# A nanobody against a PRD domain-containing protein from Erysipelothrix

The surface this nanobody covers is made mostly of helices, with a loop running alongside them, and it mixes hydrophobic side chains with polar and charged ones. It belongs to a PRD domain-containing protein from Erysipelothrix, of which the sequence below may represent one domain.

Target sequence: MEERLKVLRENNIIDQDVHDYCLNVYEGIIKREGLDSSAAEVLLTHLAMATQRIRNDDVVNAMDDFILDEIKMFADFERVQVLTTEILTDGVVEFPDSEMQFIWLHLSNVLRENGGDN

Starting nanobody: QVQLVESGGGLVQPGGSLRLSCVDSRSLGRYAITNWYRQAPGKERELVAALDYDGLTDYADSVKGRFTISRDNAKNTVYLQMRDLKPEDTAVYYCNLKLFLPSLEDPWGQGTQVTVSS

Computed backbone of the complex, before any changes:
């Protein structure tokens, strides 16, 4: 996890404060919730890239509705929303809805990998 | 169901080049990690290259500097450009999308044969 963020920083793909933000999310939220996994590495890598992209005023298009419907049908979607809000609250940029939706996707995958989903 | 179609394989001499293509019929690449795997006879399938949600790439050490993964969103196609091919690159090459969506299985292509022979 830390090595992946370090590589992004060392190659100047992300700024130092973006790196530090993502590391704090890992240490403070991901570890606290028992979610440390390969899916969490994907989530945090995406969080870093999205944060830097938003800072550079380069946001993604909104997610397709059928993918959003899949995410919203996840049994633990309320947990996804709560954790996403906590992750983004101390962020270094304000996430538009289009980027927040991708955080929902990645966090849904993290929760499925670390817990049973019906 | 998502369908992937590989093409571009063939017989080539050592030092030659090939470009493999993977066409995604449902345009799900922005929600997926796209992988190229290969499998030589009698060996386990191995990851060769990956292109993530944000355009970040990873390569197996054995192909770094020789292979390049890229995406053309307009054609819903991921490419594997292979240069300086060696006999040990001989394998069936498969593309795969890792979707992390429980209602969709991760699609695989049928494979394309690459043979490097003097």
């Amino acid at each position: 996890m830390e090595e992946r963020l370090k590589v992004l920083r060392e190659n100047n793909i992300i700024d130092q404060d973006v790196h530090d933000y993502c590391l704090n999310v890992y240490e403070g939220i991901i570890k606290r919730e028992g979610l440390d996994s390969s899916a969490a590495e994907v989530l945090l890598t995406h969080l870093a890239m999205a944060t830097q992209r938003i800072r550079n005023d380069d946001v993604v298009n909104a997610m397709d509705d059928f993918i959003l419907d899949e995410i919203k049908m996840f049994a633990d979607f309320e947990r996804v929303q709560v954790l996403t809000t906590e992750i983004l609250t101390d962020g270094v940029v304000e996430f538009p809805d289009s980027e927040m939706q991708f955080i929902w996707l990645h966090l849904s995958n993290v929760l499925r990998e670390n817990g049973g989903d019906n | 169901q998502v369908q992937l179609v590989e093409s571009g394989g063939g017989l080539v001499q050592p030092g030659g080049s090939l470009r493999l293509s993977c066409v995604d019929s449902r345009s799900l690449g922005r929600y997926a990690i796209t992988n190229w795997y290969r499998q030589a006879p009698g060996k386990e399938r191995e990851l060769v290259a990956a292109l993530d949600y944000d355009g970040l790439t990873d390569y197996a050490d054995s192909v770094k500097g020789r292979f390049t993964i890229s995406r053309d969103n307009a054609k819903n196609t991921v490419y594997l450009q292979m240069r300086d091919l060696k006999p040990e690159d001989t394998a069936v090459y498969y593309c795969n999308l890792k979707l992390f969506l429980p209602s969709l299985e991760d699609p695989w292509g049928q494979g394309t044969q690459v043979t490097v022979s003097s």

Residues are numbered sequentially along each chain, without an antibody numbering scheme. All structures and all changes in binding described here are computed, and none has been checked by experiment.

At the start, the binder's CDR1 loop lies by the target's Asn61 to Ile67 stretch and Phe102. CDR2 faces the target helix carrying Val42, His46, Met49 and Arg53, while CDR3 reaches the target's Glu70, Asn109 and Arg112. Each variant is compared with its parent, the best design up to that point.

1. What happens with Tyr31Leu/Phe100Arg/Leu101Phe? The variant is predicted to bind worse. In CDR1, Tyr31 nestles among the target's Met63, Ile67, Phe102 and Leu105 and hydrogen-bonds to the backbone and side chain of Asp64. Leucine keeps the hydrophobic contacts but loses Asp64. In CDR3, Arg100 still meets the target's Asn109, and Phe101 adds Ile67 and Leu105. The lost hydrogen bonds are a plausible cause, though the replacements cannot be separated.

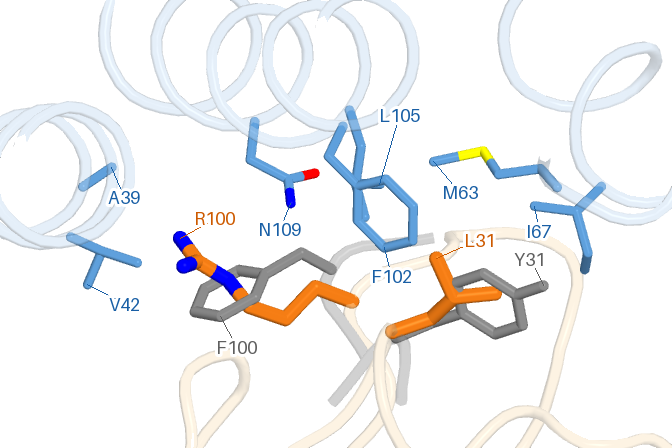
Tyr31Leu and Phe100Arg near the target's Met63, Phe102 and Asn109, with old side chains in gray, new ones in orange and target residues in blue. In every panel, a dashed line is a polar contact in that particular model; only those that persist from model to model count as bonds in the text.

2. How does Arg30Leu/Tyr31Lys/Tyr53Asp fare? Predicted affinity is much lower, and the complex cannot be modelled reliably. In the parent, Arg30 hydrogen-bonds to the backbone of the target's Asn61 and Ala62, Tyr31 sits beside Asp64, and Tyr53 in CDR2 touches Val42 and His106. Removing Arg30's hydrogen-bond donors while swapping two rings for charges probably disturbs too much at once.

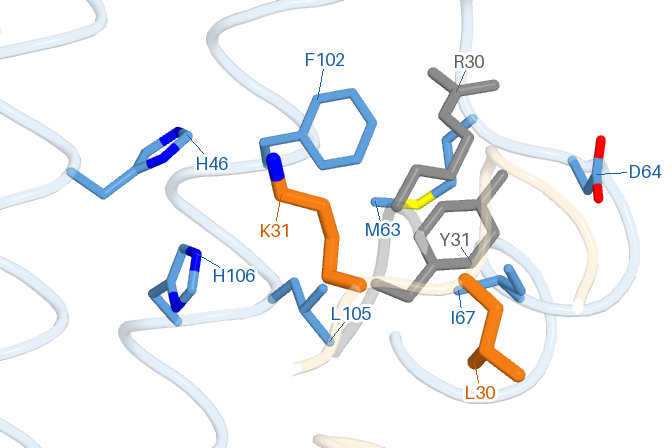
Tyr31Lys and Arg30Leu with the target's Met63, Asp64, Ile67 and Phe102.

3. What does Arg30Tyr do? It is predicted to diminish binding. Tyrosine still rests against the target's Phe102 but gives up the backbone hydrogen bonds to Asn61 and Ala62, and the binder's neighboring Tyr31 loses its bond to the Asp64 side chain. Arginine's long reach and multiple donors seem to suit this loop better than a ring does.

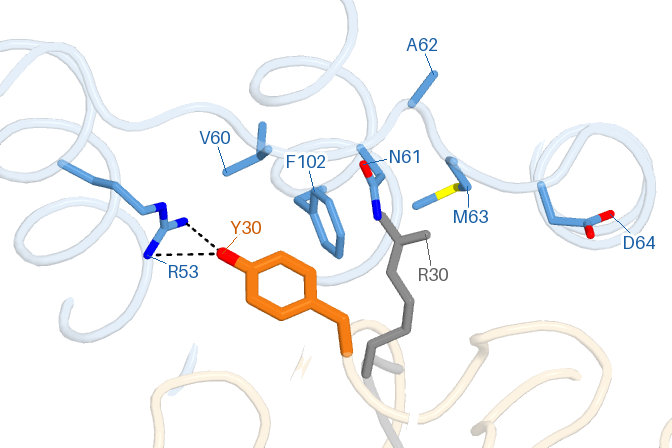
Arg30Tyr beside the target's Asn61, Ala62 and Phe102.

4. What is the effect of Phe100Trp? Predicted binding is essentially unchanged. Tryptophan lies against the target's Asn109, as phenylalanine does, and its backbone gains a hydrogen bond to Arg112. The larger ring finds no additional partner, so the parent stays.

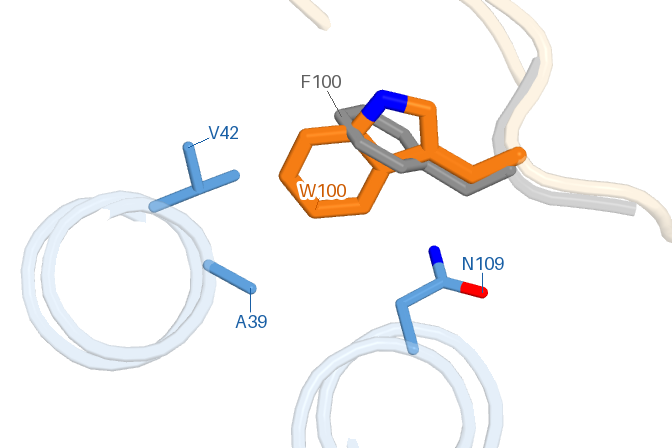
Phe100Trp with the target's Ala39, Val42 and Asn109.

5. And Arg26Tyr? The variant performs about as well as the parent in silico. Arg26, in CDR1, only grazes the target's Phe66, and tyrosine makes no lasting contact. A position on the fringe apparently has little to lose.

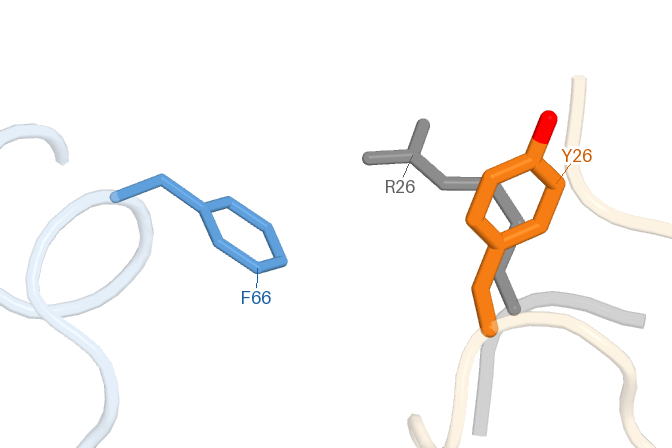
Arg26Tyr near the target's Phe66.

6. What comes of Asp58Asn? Predicted affinity stays about level. Neither side chain at this CDR2 position engages the target consistently, which probably explains why removing the charge matters little in this parent.

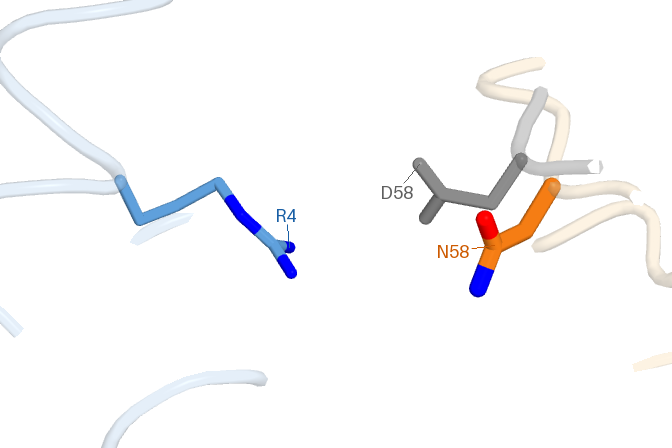
Asp58Asn near the target's Arg4.

7. How does Leu56Phe compare? It is predicted to bind about as well as the parent, and is not kept. Leu56, in CDR2, covers the target's Leu8 and Met49. Phenylalanine keeps both and adds Thr45, suggesting that this hydrophobic patch accepts a larger group without rewarding it.

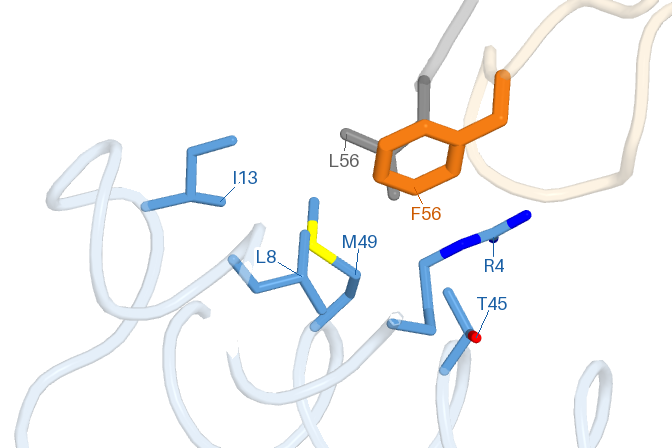
Leu56Phe with the target's Leu8, Thr45 and Met49.

8. What follows from Tyr31Phe? Predicted binding is reduced. Only a hydroxyl is removed, yet the hydrogen bonds to the target's Asp64 disappear, and the ring retains Met63 and Phe102 while losing Ile67 and Leu105. The binder's Arg30 also lets go of the target loop. The hydroxyl appears to hold this whole part of CDR1 in place.

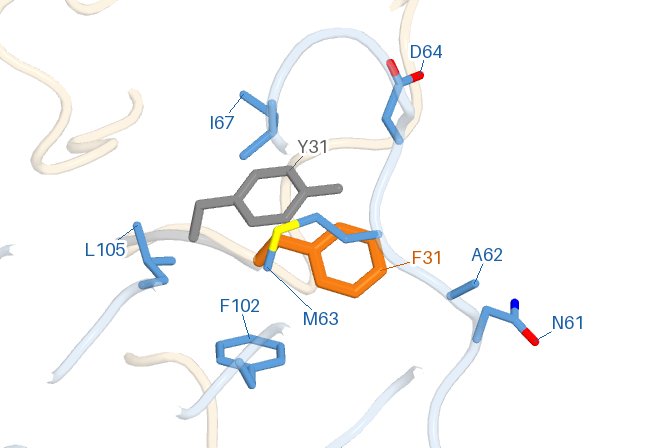
Tyr31Phe among the target's Met63, Asp64, Ile67 and Phe102.

9. What about Phe100Tyr/Leu101Val/Ser103Asn? This variant outperforms the parent in silico and takes its place. Phe100 meets only the target's Asn109, whereas Tyr100 also lies against Val42, Leu105 and His106. Val101 keeps the target's Glu70, adds Ile67 and Leu105, and joins the binder's Leu99 in making backbone hydrogen bonds to Arg112. Asn103 gives up serine's bonds to the target's Glu70, and CDR2 loses some contact. A better-seated CDR3 probably outweighs those losses, but no single replacement can take the credit.

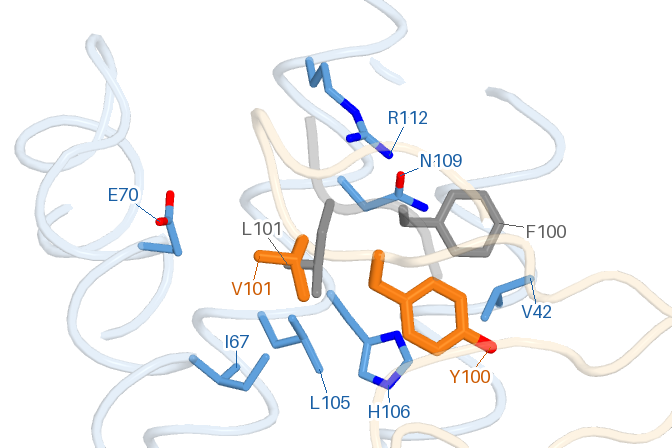
Phe100Tyr and Leu101Val with the target's Val42, Ile67, Leu105, His106 and Arg112.

10. What does Tyr53Gly do to the new parent? It is predicted to boost binding and is carried forward. Tyr53 no longer has a consistent partner on the target, and glycine has none either. The change shows in its CDR2 neighbors: Asp54 again rests against the target's His46, and Leu56 trades Thr45 for Leu8 and Met49. Removing an idle ring, or freeing the backbone, may let the loop settle more closely.

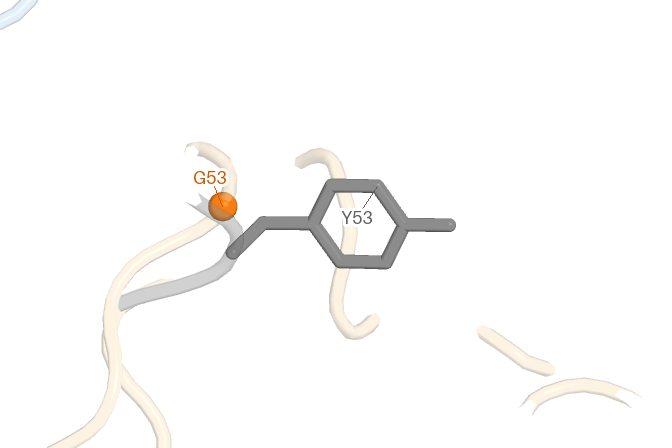
Tyr53Gly, with no target residue near enough to be drawn.

11. How does Tyr31His/Leu99Phe/Tyr100Phe turn out? Predicted affinity is lower. His31 keeps the hydrogen bond to the target's Asp64 backbone but loses the one to its side chain, along with the Leu105 contact. Phe99 touches the target's Ile67, but neither it nor the binder's Val101 now bonds to Arg112. Phe100 preserves tyrosine's contacts, so suspicion falls more on the other two replacements.

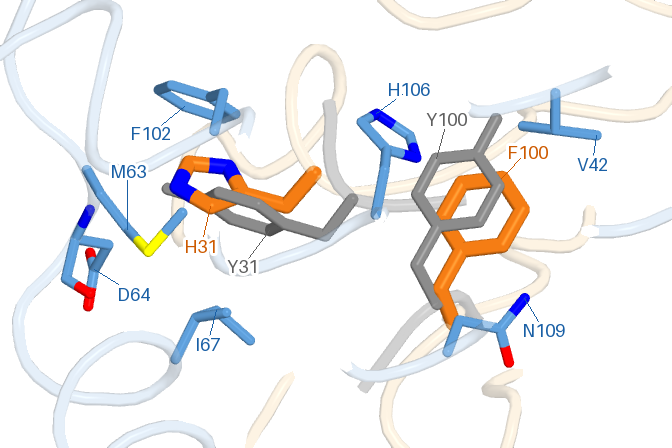
Tyr31His and Tyr100Phe with the target's Val42, Asp64, Phe102 and His106.

12. What is the result of Pro102Gln? The variant underperforms in silico. Pro102, in CDR3, sits against the target's Phe74 and Ser108. Glutamine moves to Asn109 and Arg112, hydrogen-bonding to the former, while the binder's Leu99 and Val101 lose their backbone bonds to Arg112. Proline's rigid ring probably maintains the loop shape those bonds require.

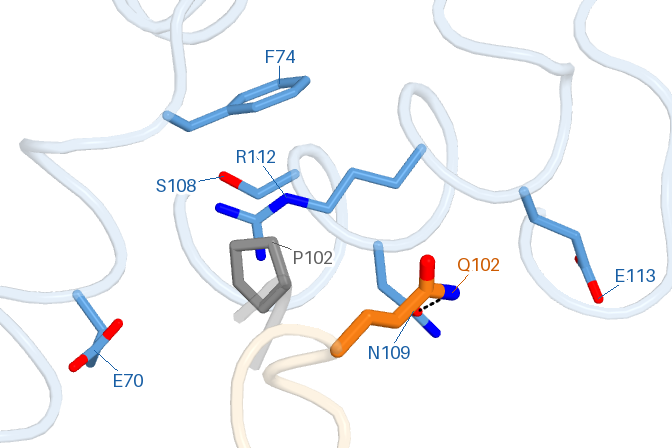
Pro102Gln with the target's Phe74, Ser108, Asn109 and Arg112.

13. And Gly29Ser/Arg30Gly/Pro102Met? This one is predicted to bind far worse. Position 29 stays clear of the target, but Gly30 forfeits the hydrogen bonds to the target's Asn61 and Ala62. Met102, like glutamine before it, leaves the target's Phe74 and Ser108 for Asn109 and Arg112. Loosening CDR1 and CDR3 together may explain the size of the drop.

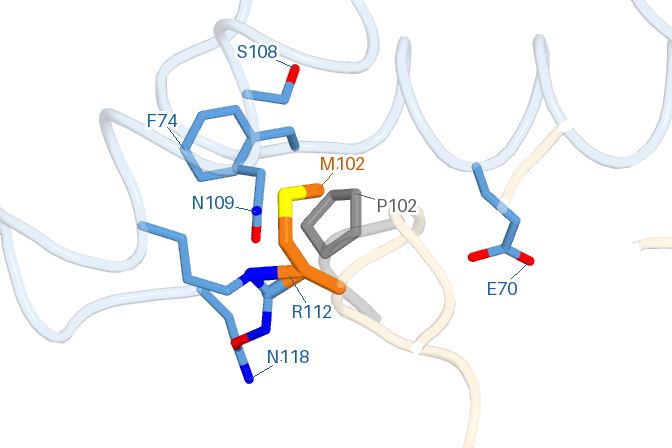
Pro102Met with the target's Phe74, Ser108, Asn109 and Arg112.

14. What happens with Arg26Tyr/Tyr31Leu/Leu104Arg? Predicted binding is sharply reduced. Of tyrosine's partners on the target, Leu31 keeps only Phe102, and the binder's Arg30 loses its loop hydrogen bonds and drifts toward the like-charged target Arg53. In CDR3, Arg104 turns a marginal position into a salt bridge with the target's Glu70, evidently without compensating. Since Arg26Tyr alone is neutral in the earlier parent, position 31 is the likelier source of trouble.

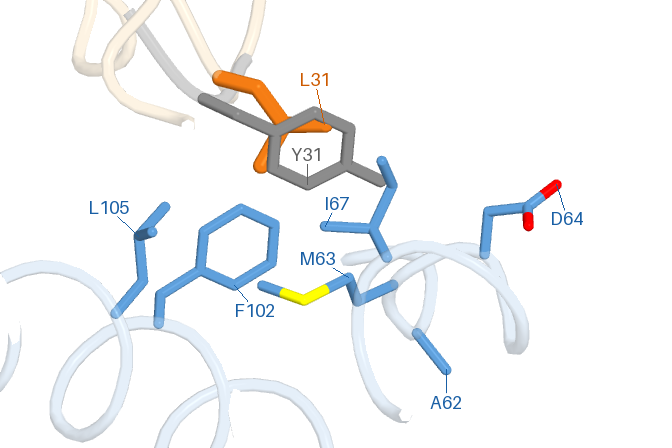
Tyr31Leu with the target's Met63, Asp64, Ile67 and Phe102.

15. How does Arg30Trp/Tyr100Phe/Val101Leu perform? It underperforms badly in silico. Trp30 still touches the target's Asn61 and Phe102 but makes none of arginine's hydrogen bonds. Phe100 loses the target's Val42 and Leu105, and Leu101 loses Glu70 and its backbone bond to Arg112. Phe100 keeps its contacts next to valine in variant 11, hinting that the larger Leu101 displaces it, though the cost cannot be apportioned.

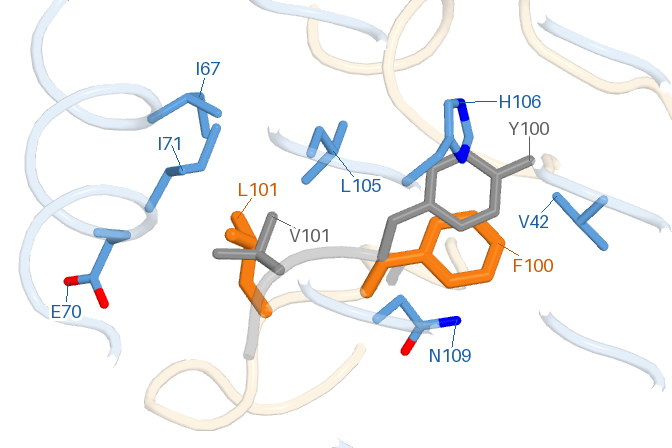
Tyr100Phe and Val101Leu with the target's Val42, Ile67, Glu70, Leu105 and His106.

16. What does Thr57Ile bring? Predicted affinity is about the same, and the parent is retained. Neither residue at this CDR2 position holds on to the target. The adjacent Leu56 loses touch with the target's Leu8, at no evident cost.

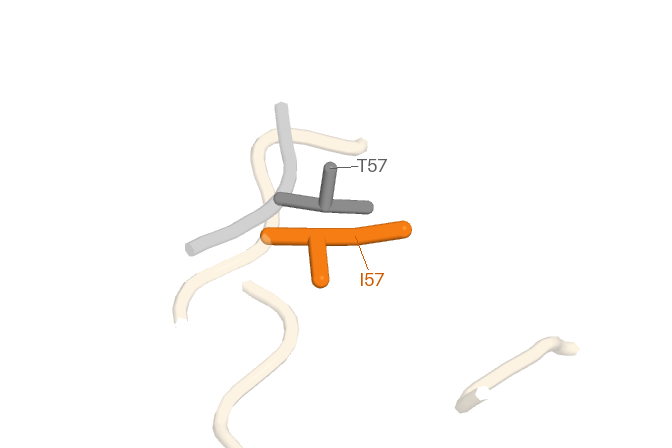
Thr57Ile, with no target residue within drawing distance.

17. What about Tyr100Lys? It is predicted to diminish binding greatly. Lysine keeps the target's Asn109 but abandons Val42, Leu105 and His106. Its backbone bonds to the target's Arg112, while the binder's Leu99 and Val101 cease to, and Pro102 leaves the target's Phe74. A flexible, charged chain seems a poor substitute for a ring on this largely hydrophobic patch.

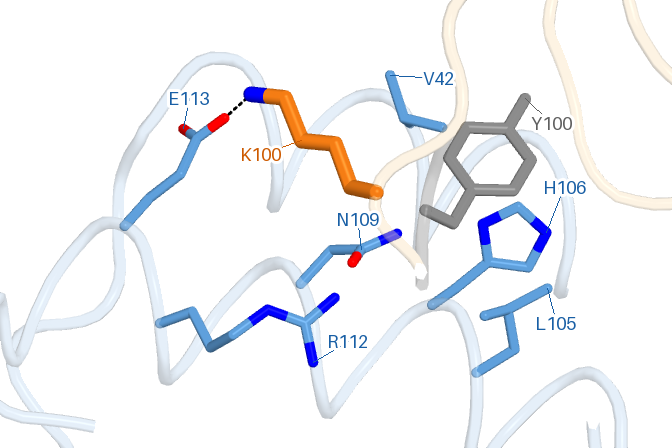
Tyr100Lys with the target's Val42, Leu105, His106 and Asn109.

18. What comes of Arg30Glu/Ile33Leu/Leu56Ser? Predicted affinity is far lower. Glu30 cannot donate side-chain hydrogen bonds to the target's backbone carbonyls, and it merely brushes Phe102 and Leu105. Leu33, in CDR1, loses a faint contact with the target's Val42. Ser56 hydrogen-bonds to the target's Arg4 but uncovers Leu8 and Met49. The changes at 30 and 56 could both contribute.

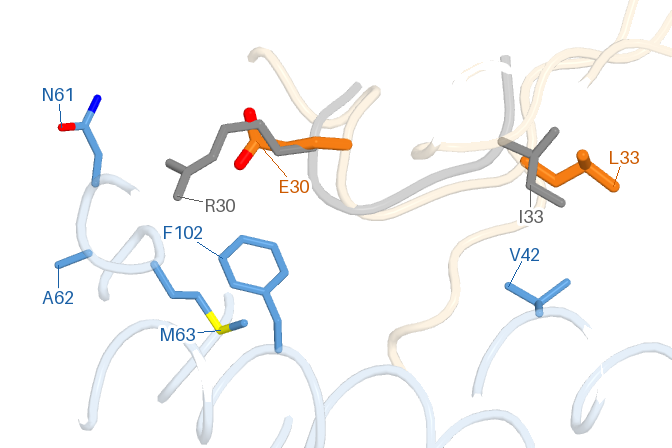
Arg30Glu and Ile33Leu with the target's Val42, Asn61, Ala62 and Phe102.

19. How does Asp54Lys/Leu99Val/Tyr100Leu fare? The variant is predicted to bind much worse. Asp54 hydrogen-bonds to the target's His46 and forms a salt bridge with Arg53; lysine loses both and brings a positive charge near that arginine. Val99 keeps the backbone bond to the target's Arg112, while Leu100 misses Val42 and His106. Charge repulsion and the lost ring are both plausible causes.

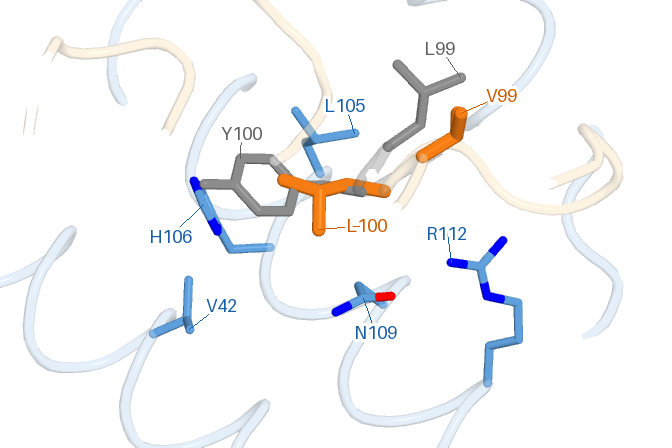
Tyr100Leu and Leu99Val with the target's Val42, Leu105, His106 and Arg112.

The best design overall is variant 10, carrying Tyr53Gly/Phe100Tyr/Leu101Val/Ser103Asn. It is predicted to bind far better than the starting nanobody, and its interface is modelled with confidence.

Final nanobody: QVQLVESGGGLVQPGGSLRLSCVDSRSLGRYAITNWYRQAPGKERELVAALDGDGLTDYADSVKGRFTISRDNAKNTVYLQMRDLKPEDTAVYYCNLKLYVPNLEDPWGQGTQVTVSS

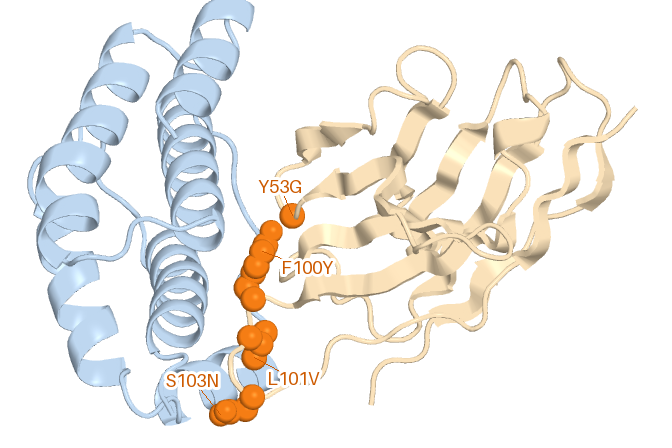
The final complex, with the target in pale blue, the binder in pale orange and side chains that differ from the start as orange spheres.

For this target, the predictions favor a binder anchored through all three loops. In CDR1, they favor arginine at 30, donating hydrogen bonds to the target's Asn61 and Ala62 backbone, and tyrosine at 31, combining a ring for the Met63, Ile67, Phe102 and Leu105 patch with a hydroxyl for Asp64. Every variant that replaces either is predicted to bind worse.

In CDR2, they favor aspartate at 54 facing the target's His46 and Arg53, a hydrophobic residue at 56 over Leu8 and Met49, and glycine over a tyrosine left idle at 53. In CDR3, they favor an aromatic ring at 100 across the target's Val42, Leu105, His106 and Asn109, with a compact valine at 101 and proline at 102, so that the backbone at 99 and 101 can bond to Arg112. The final model also pairs the binder's Asp58 and Lys98 with the target's Arg4 and Glu113, though no variant shows these salt bridges to be needed.

The predictions argue against lysine at 100, a flexible side chain at 102 and, less directly, positive charge at 54. Extra bulk at 56 and replacements at the peripheral positions 26 and 57 bring no predicted gain, and a new polar contact does not appear to repay the loss of an anchor.